Designing a minibinder against a DUF1801 domain-containing protein

On the face of this target where the binder is meant to sit, the residue that stands out is W66, a large aromatic side chain on a strand. Near it lie M60, M68 and L98, which offer more greasy surface, but the surroundings are mostly basic: K59, K61, K71, K96, K102 and K138, the arginines R8 and R47, and the histidines H70, H73, H100 and H135. E48 is the one acidic residue in the group. The target is a DUF1801 domain-containing protein from Rhodobacterales, and the binder is a 67-residue minibinder.

Target sequence: MGFVLDTRLGTFEDVAAKVPAHRPLLEAIRALVARHAPGAVESASAREGSVWWGMGGNKMKDGFAWAMPHKAHVNFGFMQGAHLPDPQGRLDGTGKSLRHVKLRTPAEVEDPALAALLDAAVAERRAAAEGAPGHDTKG

Starting binder sequence: MKKLKMEVIRDEDGNIYIYLYFEDDEYYRFEILQDEDGSIEIYFYNDDGDVTDITLEEFIEKLKELQ

Modelled complex:
């Protein structure tokens, strides 16, 4: 997969192995993210049961997307989802920034609306990491 | 009655993750994350897996409205 792995809290395998019924869907989401954000940092929490992707390992600061399985579906979410264009109305959520889509099958991952949301999320977080006035490099 | 459990994890960057869950539940209902700069976010999950987020300050304001 073209990720930089942050394994401090667990791995993708730790999450996927616990939910065999959702594993194909998690793998499809992971593949989508790898295609759209090559070189992203992939983090996972075995305790939380989730995987997230970002410009670095800090979930809240660096993260652009996450995947978390639930009983009947997998949430595919965007940490800055409230600020993303959503012309197809795919995003759910009412909080400050988090938005998500509920996915049930690997085929749903192929919806171009999801790819567009992911591209917007990656662009937002990449710009935040690179373009902020006074942003410290490597500090 | 199910027992409520709390787990605290710290990473190398100083982030703190607090998980609140019932003992035999695979899915927690409540997560608190504190960043290395001290910012605190609270995440709530309902039975359908919907997630929402609020800052600690906003949560406290909501509680004050209930007095």
């Amino acid at each position: 997969m073209g990720f930089v792995l942050d394994t401090r809290l667990g791995t993708f395998e730790d999450v996927a192995a616990k939910v065999p019924a959702h594993r194909p869907l998690l793998e499809a989401i992971r593949a989508l993210v790898a295609r759209h954000a090559p070189g992203a940092v992939e983090s996972a929490s075995a305790r939380e049961g989730s995987v997230w992707w970002g410009m670095g390992g800090n979930k809240m600061k660096d993260g652009f997307a996450w995947a978390m399985p639930h009983k009947a579906h997998v949430n595919f979410g965007f940490m800055q989802g409230a600020h993303l264009p959503d012309p197809q109305g795919r995003l759910d959520g009412t909080g400050k920034s988090l938005r998500h889509v509920k996915l049930r099958t690997p085929a749903e991952v192929e919806d171009p609306a999801l790819a567009a949301l992911l591209d917007a999320a990656v662009a937002e977080r990449r710009a935040a990491a690179e373009g902020a006035p006074g942003h410290d490099t490597k500090g | 009655m199910k027992k409520l459990k709390m787990e605290v994890i710290r990473d190398e960057d100083g982030n703190i993750y607090i998980y609140l869950y019932f003992e035999d539940d695979e899915y927690y209902r409540f997560e608190i994350l504190q960043d290395e700069d001290g910012s605190i976010e609270i995440y709530f999950y309902n039975d359908d897996g919907d997630v929402t987020d609020i800052t600690l300050e906003e949560f406290i304001e909501k509680l004050k409205e209930l007095q």

Every structure and every outcome below is computed; no binding has been measured, so each verdict is a prediction. Each variant is built on the best design so far, called the parent, and replaces it only if it is predicted to bind better. For the starting design, the model finds no dependable placement on the target.

The first variant is E36L + Y43A. E36 sits in a loop of the binder and Y43 on its fourth strand, and with no dependable placement, neither can be assigned a contact. Under E36L + Y43A, binding to the target is predicted to be essentially unaffected, and the parent stays. L36 and A43 have no reliable contacts either, so the model offers no structural reason.

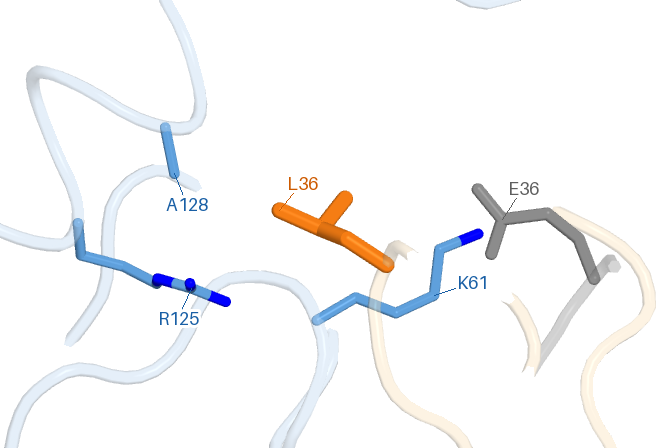
The E36L swap, with the old side chain in gray, the new one in orange and target residues K61, R125 and A128 in blue. In every panel, a dashed line is a polar contact in that particular model; the text goes by what most predictions agree on, which may be fewer bonds.

The next variant is T52N, on the binder's fifth strand. T52 likewise has no dependable contact in the parent. For binding to the target, T52N is predicted to be inconsequential, and the parent stays. Yet N52 does appear in contact, hydrogen bonding to T94 and to the backbone of T94 and G95 in the target. Asparagine's polar amide suits such partners, but these bonds alone seem not to lift the design.

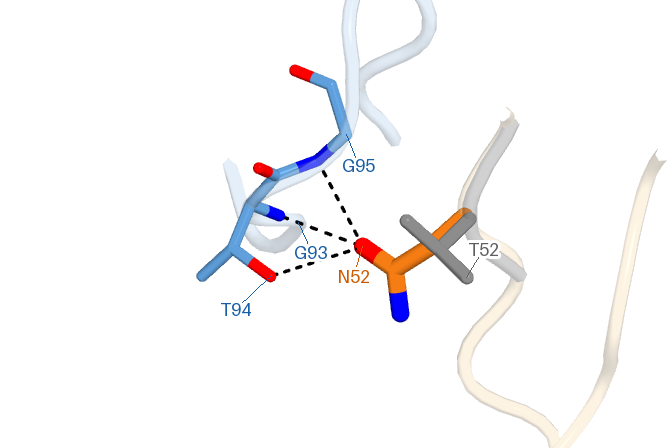
The T52N swap beside target residues G93, T94 and G95.

Next comes Y28M + S39W. Y28 lies in a loop and S39 on the fourth strand, and the parent still gives neither a trustworthy contact. Benchmarked against the parent, the Y28M + S39W variant is predicted to rank far higher for binding, and it becomes the new parent. W39 now rests against target M60 and H135, while M28 finds no lasting partner. A broad aromatic ring plausibly suits a methionine and a histidine better than a small serine does, but the two swaps were made together, so the gain cannot be assigned to either.

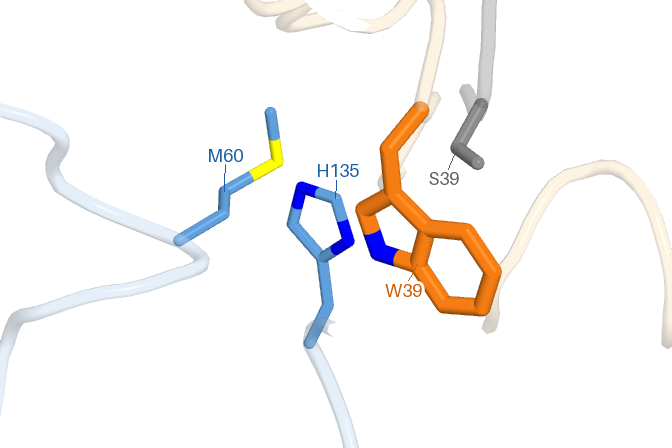
The S39W swap beside target residues M60 and H135.

D35N changes a residue on the binder's third strand. In the parent, D35 hydrogen bonds to target N58 and H135 and lies against both, as well as against M60. Of the two, the parent and the D35N variant, the better predicted binder of the target is the parent, which is kept. N35 makes only slight contact with N58. Elsewhere, salt bridges from binder E26 to R47 and from D37 to K61 disappear, as does W39's contact with H135, while D25 gains a salt bridge with K71. The likely reason is the lost negative charge, which asparagine cannot supply to so basic a surface.

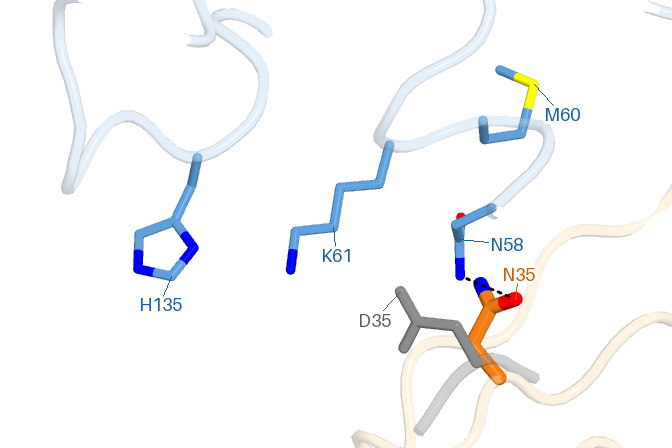
The D35N swap beside target residues N58, M60, K61 and H135.

The variant Y27L + L33E touches two places. Y27, in a loop, lies against target H70 and K71; L33, on the third strand, covers K59 and M60. Under Y27L + L33E, binding to the target is predicted to be about the same, so the parent stays. L27 loses its steady contacts. E33 forms a salt bridge with K59 but also comes near target E48, a like charge. Gains and losses may offset each other here, though the pair cannot be untangled.

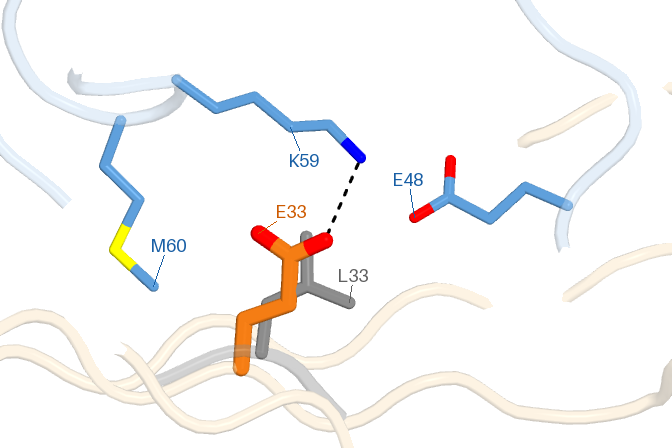
The L33E swap beside target residues E48, K59 and M60.

D47E lengthens an acidic side chain in a loop. D47 forms a salt bridge with target K71, and its backbone hydrogen bonds to H70. For binding to the target, D47E is predicted to be inconsequential, and the parent stays. E47 keeps only a light touch on H70. The charge is conserved but the contacts are not, so this salt bridge probably contributes little to the prediction.

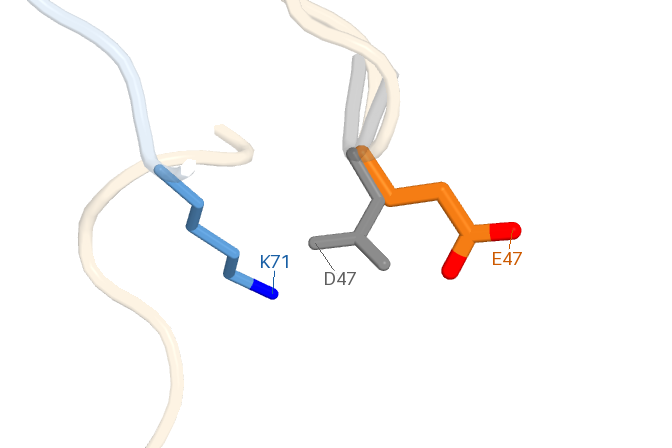
The D47E swap beside target residue K71.

V51F enlarges a residue on the fifth strand. V51 nestles against target W66, L98 and H100. Benchmarked against the parent, the V51F variant is predicted to rank far lower for binding, and it is set aside. F51 still meets W66 and L98 and adds M68, so a lack of greasy contact is not the explanation. The extra bulk may fit poorly: binder D35 loses its hydrogen bond to H135 and its contact with N58.

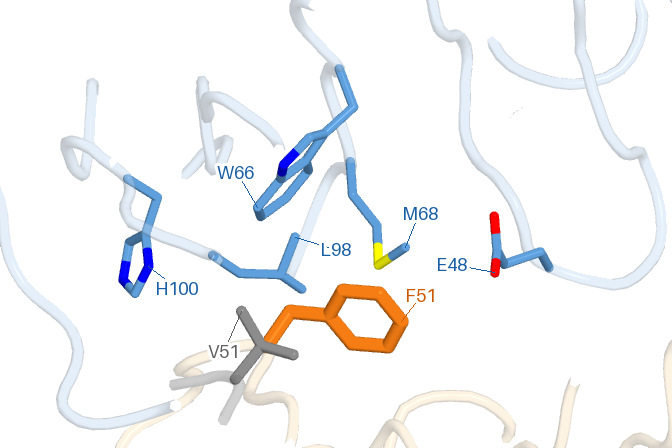
The V51F swap beside target residues E48, W66, M68, L98 and H100.

E41D shortens an acidic side chain on the fourth strand. E41 lies against target M60. Of the two, the parent and the E41D variant, the better predicted binder is the parent, which remains in place. D41 still meets M60, while D35 loses its contact with N58 and binder E58 its contact with K96. Aspartate is one carbon shorter and so reaches less far, but these contacts only partly account for the drop.

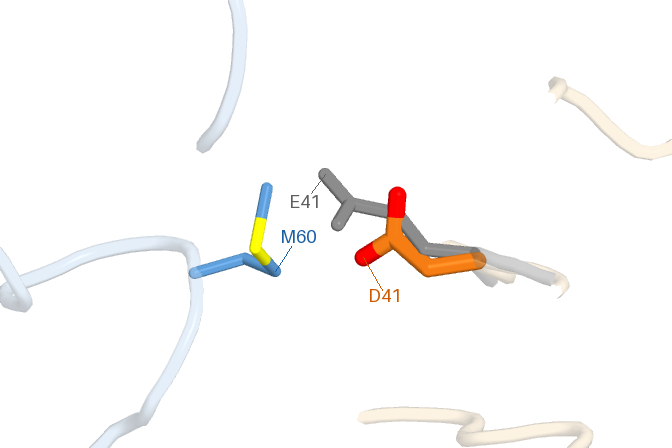
The E41D swap beside target residue M60.

Y45F removes a hydroxyl group on the fourth strand. Y45 lies against target M68. Under Y45F, binding to the target is predicted to be about the same, and the parent stays. F45 keeps the contact with M68, although D35 loses its hydrogen bond to H135 and W39 its contact there. The hydroxyl had no hydrogen bond to the target, which probably explains why losing it costs so little.

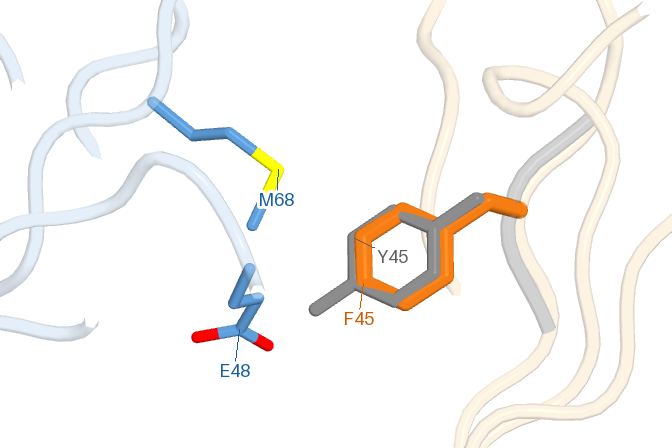
The Y45F swap beside target residues E48 and M68.

T52E returns to the fifth strand. In the current parent, T52 hydrogen bonds to the backbone of target G95. For binding to the target, T52E is predicted to be beneficial, and the variant becomes the new parent. E52 hydrogen bonds to T94 instead. Salt bridges also appear from binder E31 to K59 and from E41 to K138, though E26 gives up its salt bridge with R47. An added negative charge plausibly suits a surface this rich in lysine.

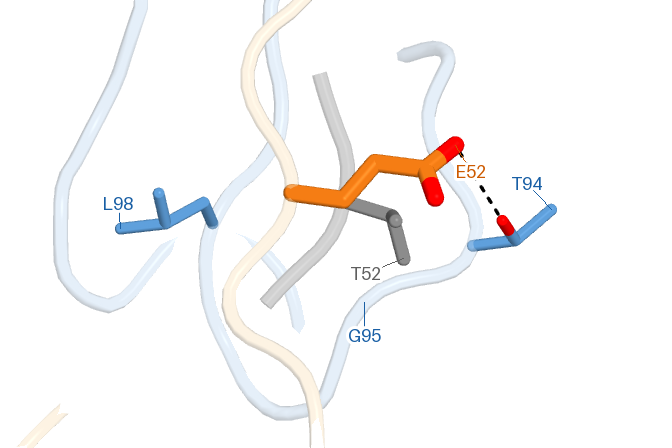
The T52E swap beside target residues T94, G95 and L98.

E41D + D48E revisits position 41 and adds a loop residue. E41 now lies against target M60 and holds a salt bridge with K138; the backbone of D48 hydrogen bonds to H73. Benchmarked against the parent, the E41D + D48E variant is predicted to rank far lower for binding, and it is dropped. D41 keeps M60 but loses K138, and the binder's new E48 only grazes H70, H73 and K102. Shorter reach at position 41 is a likely part of the cause, since E41D alone was also predicted to be worse; the share due to D48E is unknown.

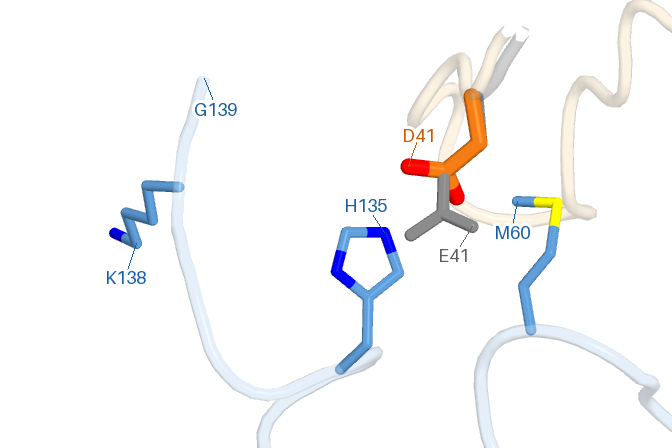
The E41D swap, made here together with D48E, beside target residues M60, H135, K138 and G139.

V51N + D53L alters two residues on the fifth strand. V51 lies against target W66 and L98. D53 pairs backbone to backbone with K96, and its side chain hydrogen bonds to the backbone of K96, S97 and L98. Of the two, the parent and the V51N + D53L variant, the better predicted binder is the parent, by a wide margin, and it stays. The variant has no dependable placement at all. Leucine's side chain cannot hydrogen bond, and asparagine is a poor greasy partner, so either swap could be responsible.

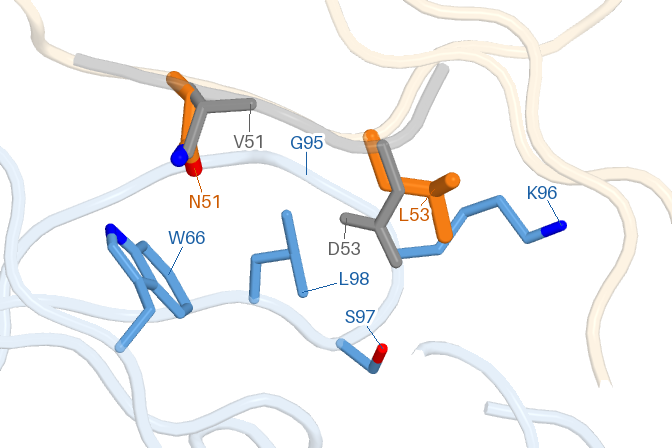
The V51N and D53L swaps, laid onto the earlier design's pose, beside target residues W66, G95, K96, S97 and L98.

E52I replaces the glutamate on the fifth strand, which hydrogen bonds to target T94. Under E52I, binding to the target is predicted to be worse, and the parent stays. I52 only skims T94 and G95, and the salt bridges from E31 to K59 and from E41 to K138 vanish, while D25 gains one with K71. Isoleucine has neither charge nor hydrogen-bonding groups in its side chain, which probably suits this polar loop poorly.

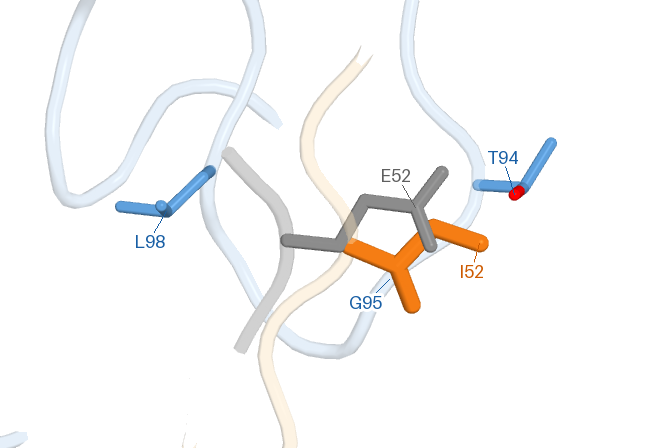
The E52I swap beside target residues T94, G95 and L98.

Y45Q puts a polar, uncharged side chain where the tyrosine lies against target M68. For binding to the target, Y45Q is predicted to be beneficial, and the variant becomes the new parent. Q45 itself has only light contact with M68 and H70. Elsewhere, binder I9 and M28 meet R47 and Y19 hydrogen bonds to E48, while E41 loses its salt bridge with K138 and V51 its contact with W66. Glutamine's polarity may suit the neighborhood of H70, but the contacts do not clearly explain the gain.

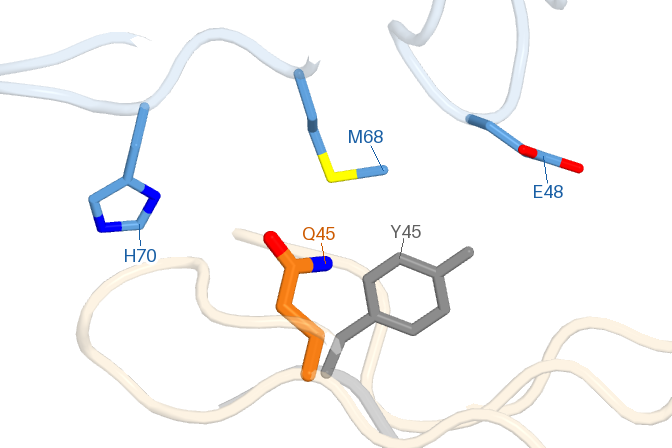
The Y45Q swap beside target residues E48, M68 and H70.

E31W exchanges charge for a large ring on the third strand. E31 forms a salt bridge with target K59, though it also sits near the like charge of E48. Benchmarked against the parent, the E31W variant is predicted to rank lower for binding, and the parent stays. W31 lies against E48 and M68, and D50 loses its hydrogen bond to N75. The ring does find surface, but it cannot replace the charge pairing with K59, which may be why the design slips.

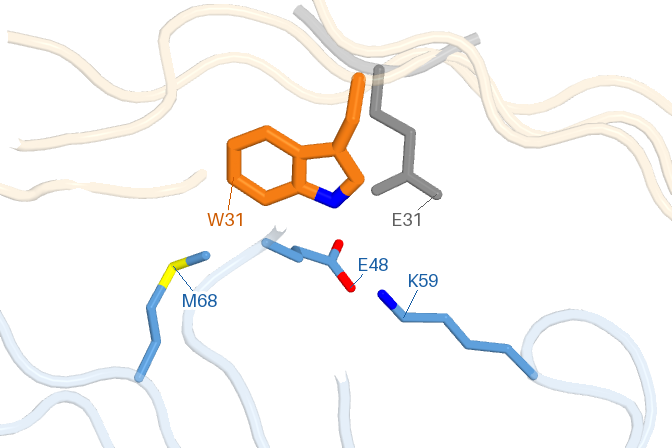
The E31W swap beside target residues E48, K59 and M68.

D35N + D50T changes two aspartates. D35 hydrogen bonds to target N58 and lies against N58 and M60. D50, on the fifth strand, hydrogen bonds to N75 and H100, lies against H100 and forms a salt bridge with K102. Of the two, the parent and the D35N + D50T variant, the better predicted binder is the parent, by a wide margin, and it is kept. N35 only brushes M60; T50 keeps H100 and hydrogen bonds to K102, but loses N75 and the salt bridge. Removing two negative charges from a basic site is the probable cause, though D50T is never tested alone.

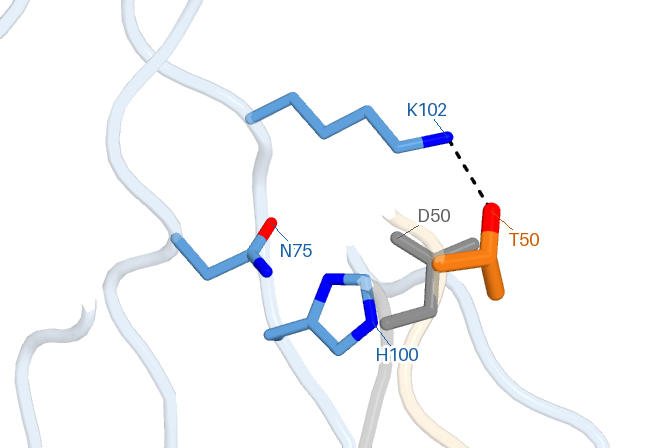
The D50T swap, made here together with D35N, beside target residues N75, H100 and K102.

D35L tries a greasy side chain at the same third-strand position, where D35 still bonds to target N58 and lies against N58 and M60. Under D35L, binding to the target is predicted to be worse, and the parent stays. L35 lies against N58 and K61, so it is not short of contact. It cannot hydrogen bond to N58, however, and it brings no charge, which is the likely weakness.

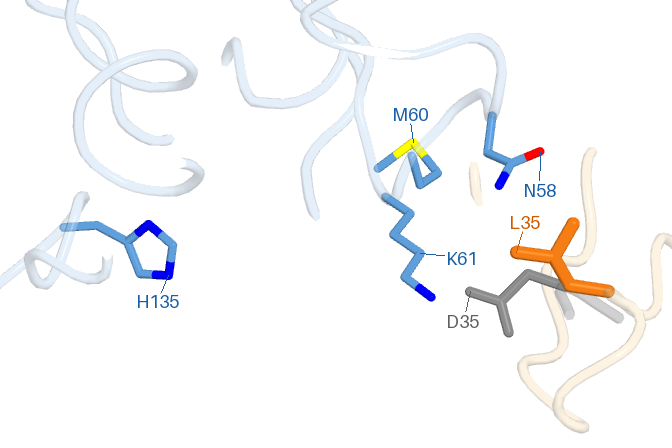
The D35L swap beside target residues N58, M60, K61 and H135.

L33T trims a greasy residue on the third strand, one that covers target K59 and M60. For binding to the target, L33T is predicted to be harmful, and the parent stays. T33 has no steady contact, and D35 loses its contact with M60, although Y43 gains one there. Threonine is smaller and more polar than leucine, so it probably leaves M60 less well covered.

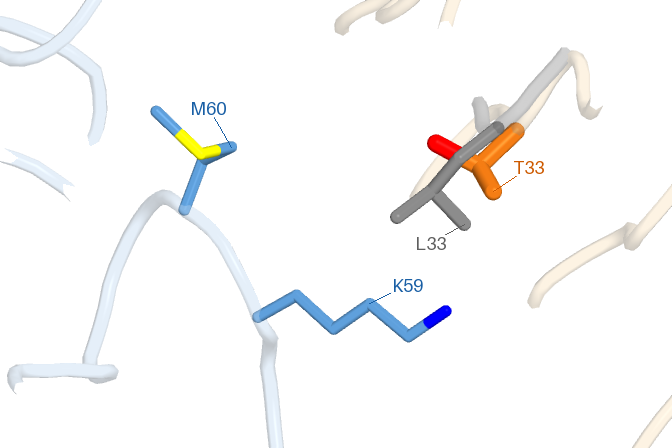
The L33T swap beside target residues K59 and M60.

The best design overall is therefore the Y45Q variant, which carries Y28M, S39W, T52E and Y45Q relative to the start. It is predicted to bind far better than the starting design, and its placement on the target is modelled with confidence.

Final binder sequence: MKKLKMEVIRDEDGNIYIYLYFEDDEYMRFEILQDEDGWIEIYFQNDDGDVEDITLEEFIEKLKELQ

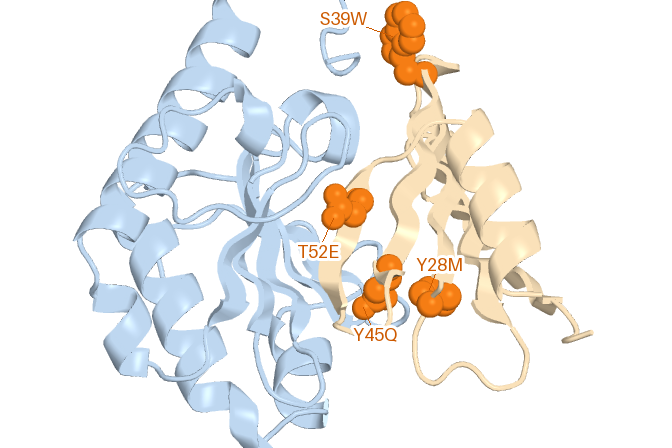
The whole final complex, with the target in pale blue, the binder in pale orange and the side chains that differ from the start as orange spheres.

What the predictions favor on this target is a binder that brings acidic side chains to a basic surface and keeps a few well-sized greasy contacts among them. Position 35 wants aspartate: both asparagine and leucine are predicted to be worse there, so neither similar shape nor greasy contact makes up for the lost charge. Position 31 favors glutamate, opposite target K59, over tryptophan. Position 41 favors glutamate over the shorter aspartate. At position 52, beside T94 and G95, glutamate is favored over threonine and isoleucine, while asparagine made no difference in the starting design. D50, which reaches N75, H100 and K102, and D53, which holds the backbone from K96 to L98, look worth keeping, but each was changed only alongside another residue, so that advice is tentative.

Among the greasy positions, 51 favors valine, set against M68 and L98: phenylalanine is predicted to be far worse, and asparagine failed in company with D53L. Position 33 favors leucine over threonine against K59 and M60; glutamate there was neutral, but only alongside Y27L. Position 45 gains from glutamine, while phenylalanine merely matches tyrosine. W39 belongs to the pair of swaps with the largest predicted gain, though its share, and that of M28, remains unsettled. The things to avoid are stripping negative charge from the strands that face the lysines, adding bulk at position 51, and assuming that a new greasy contact will repay a lost polar one.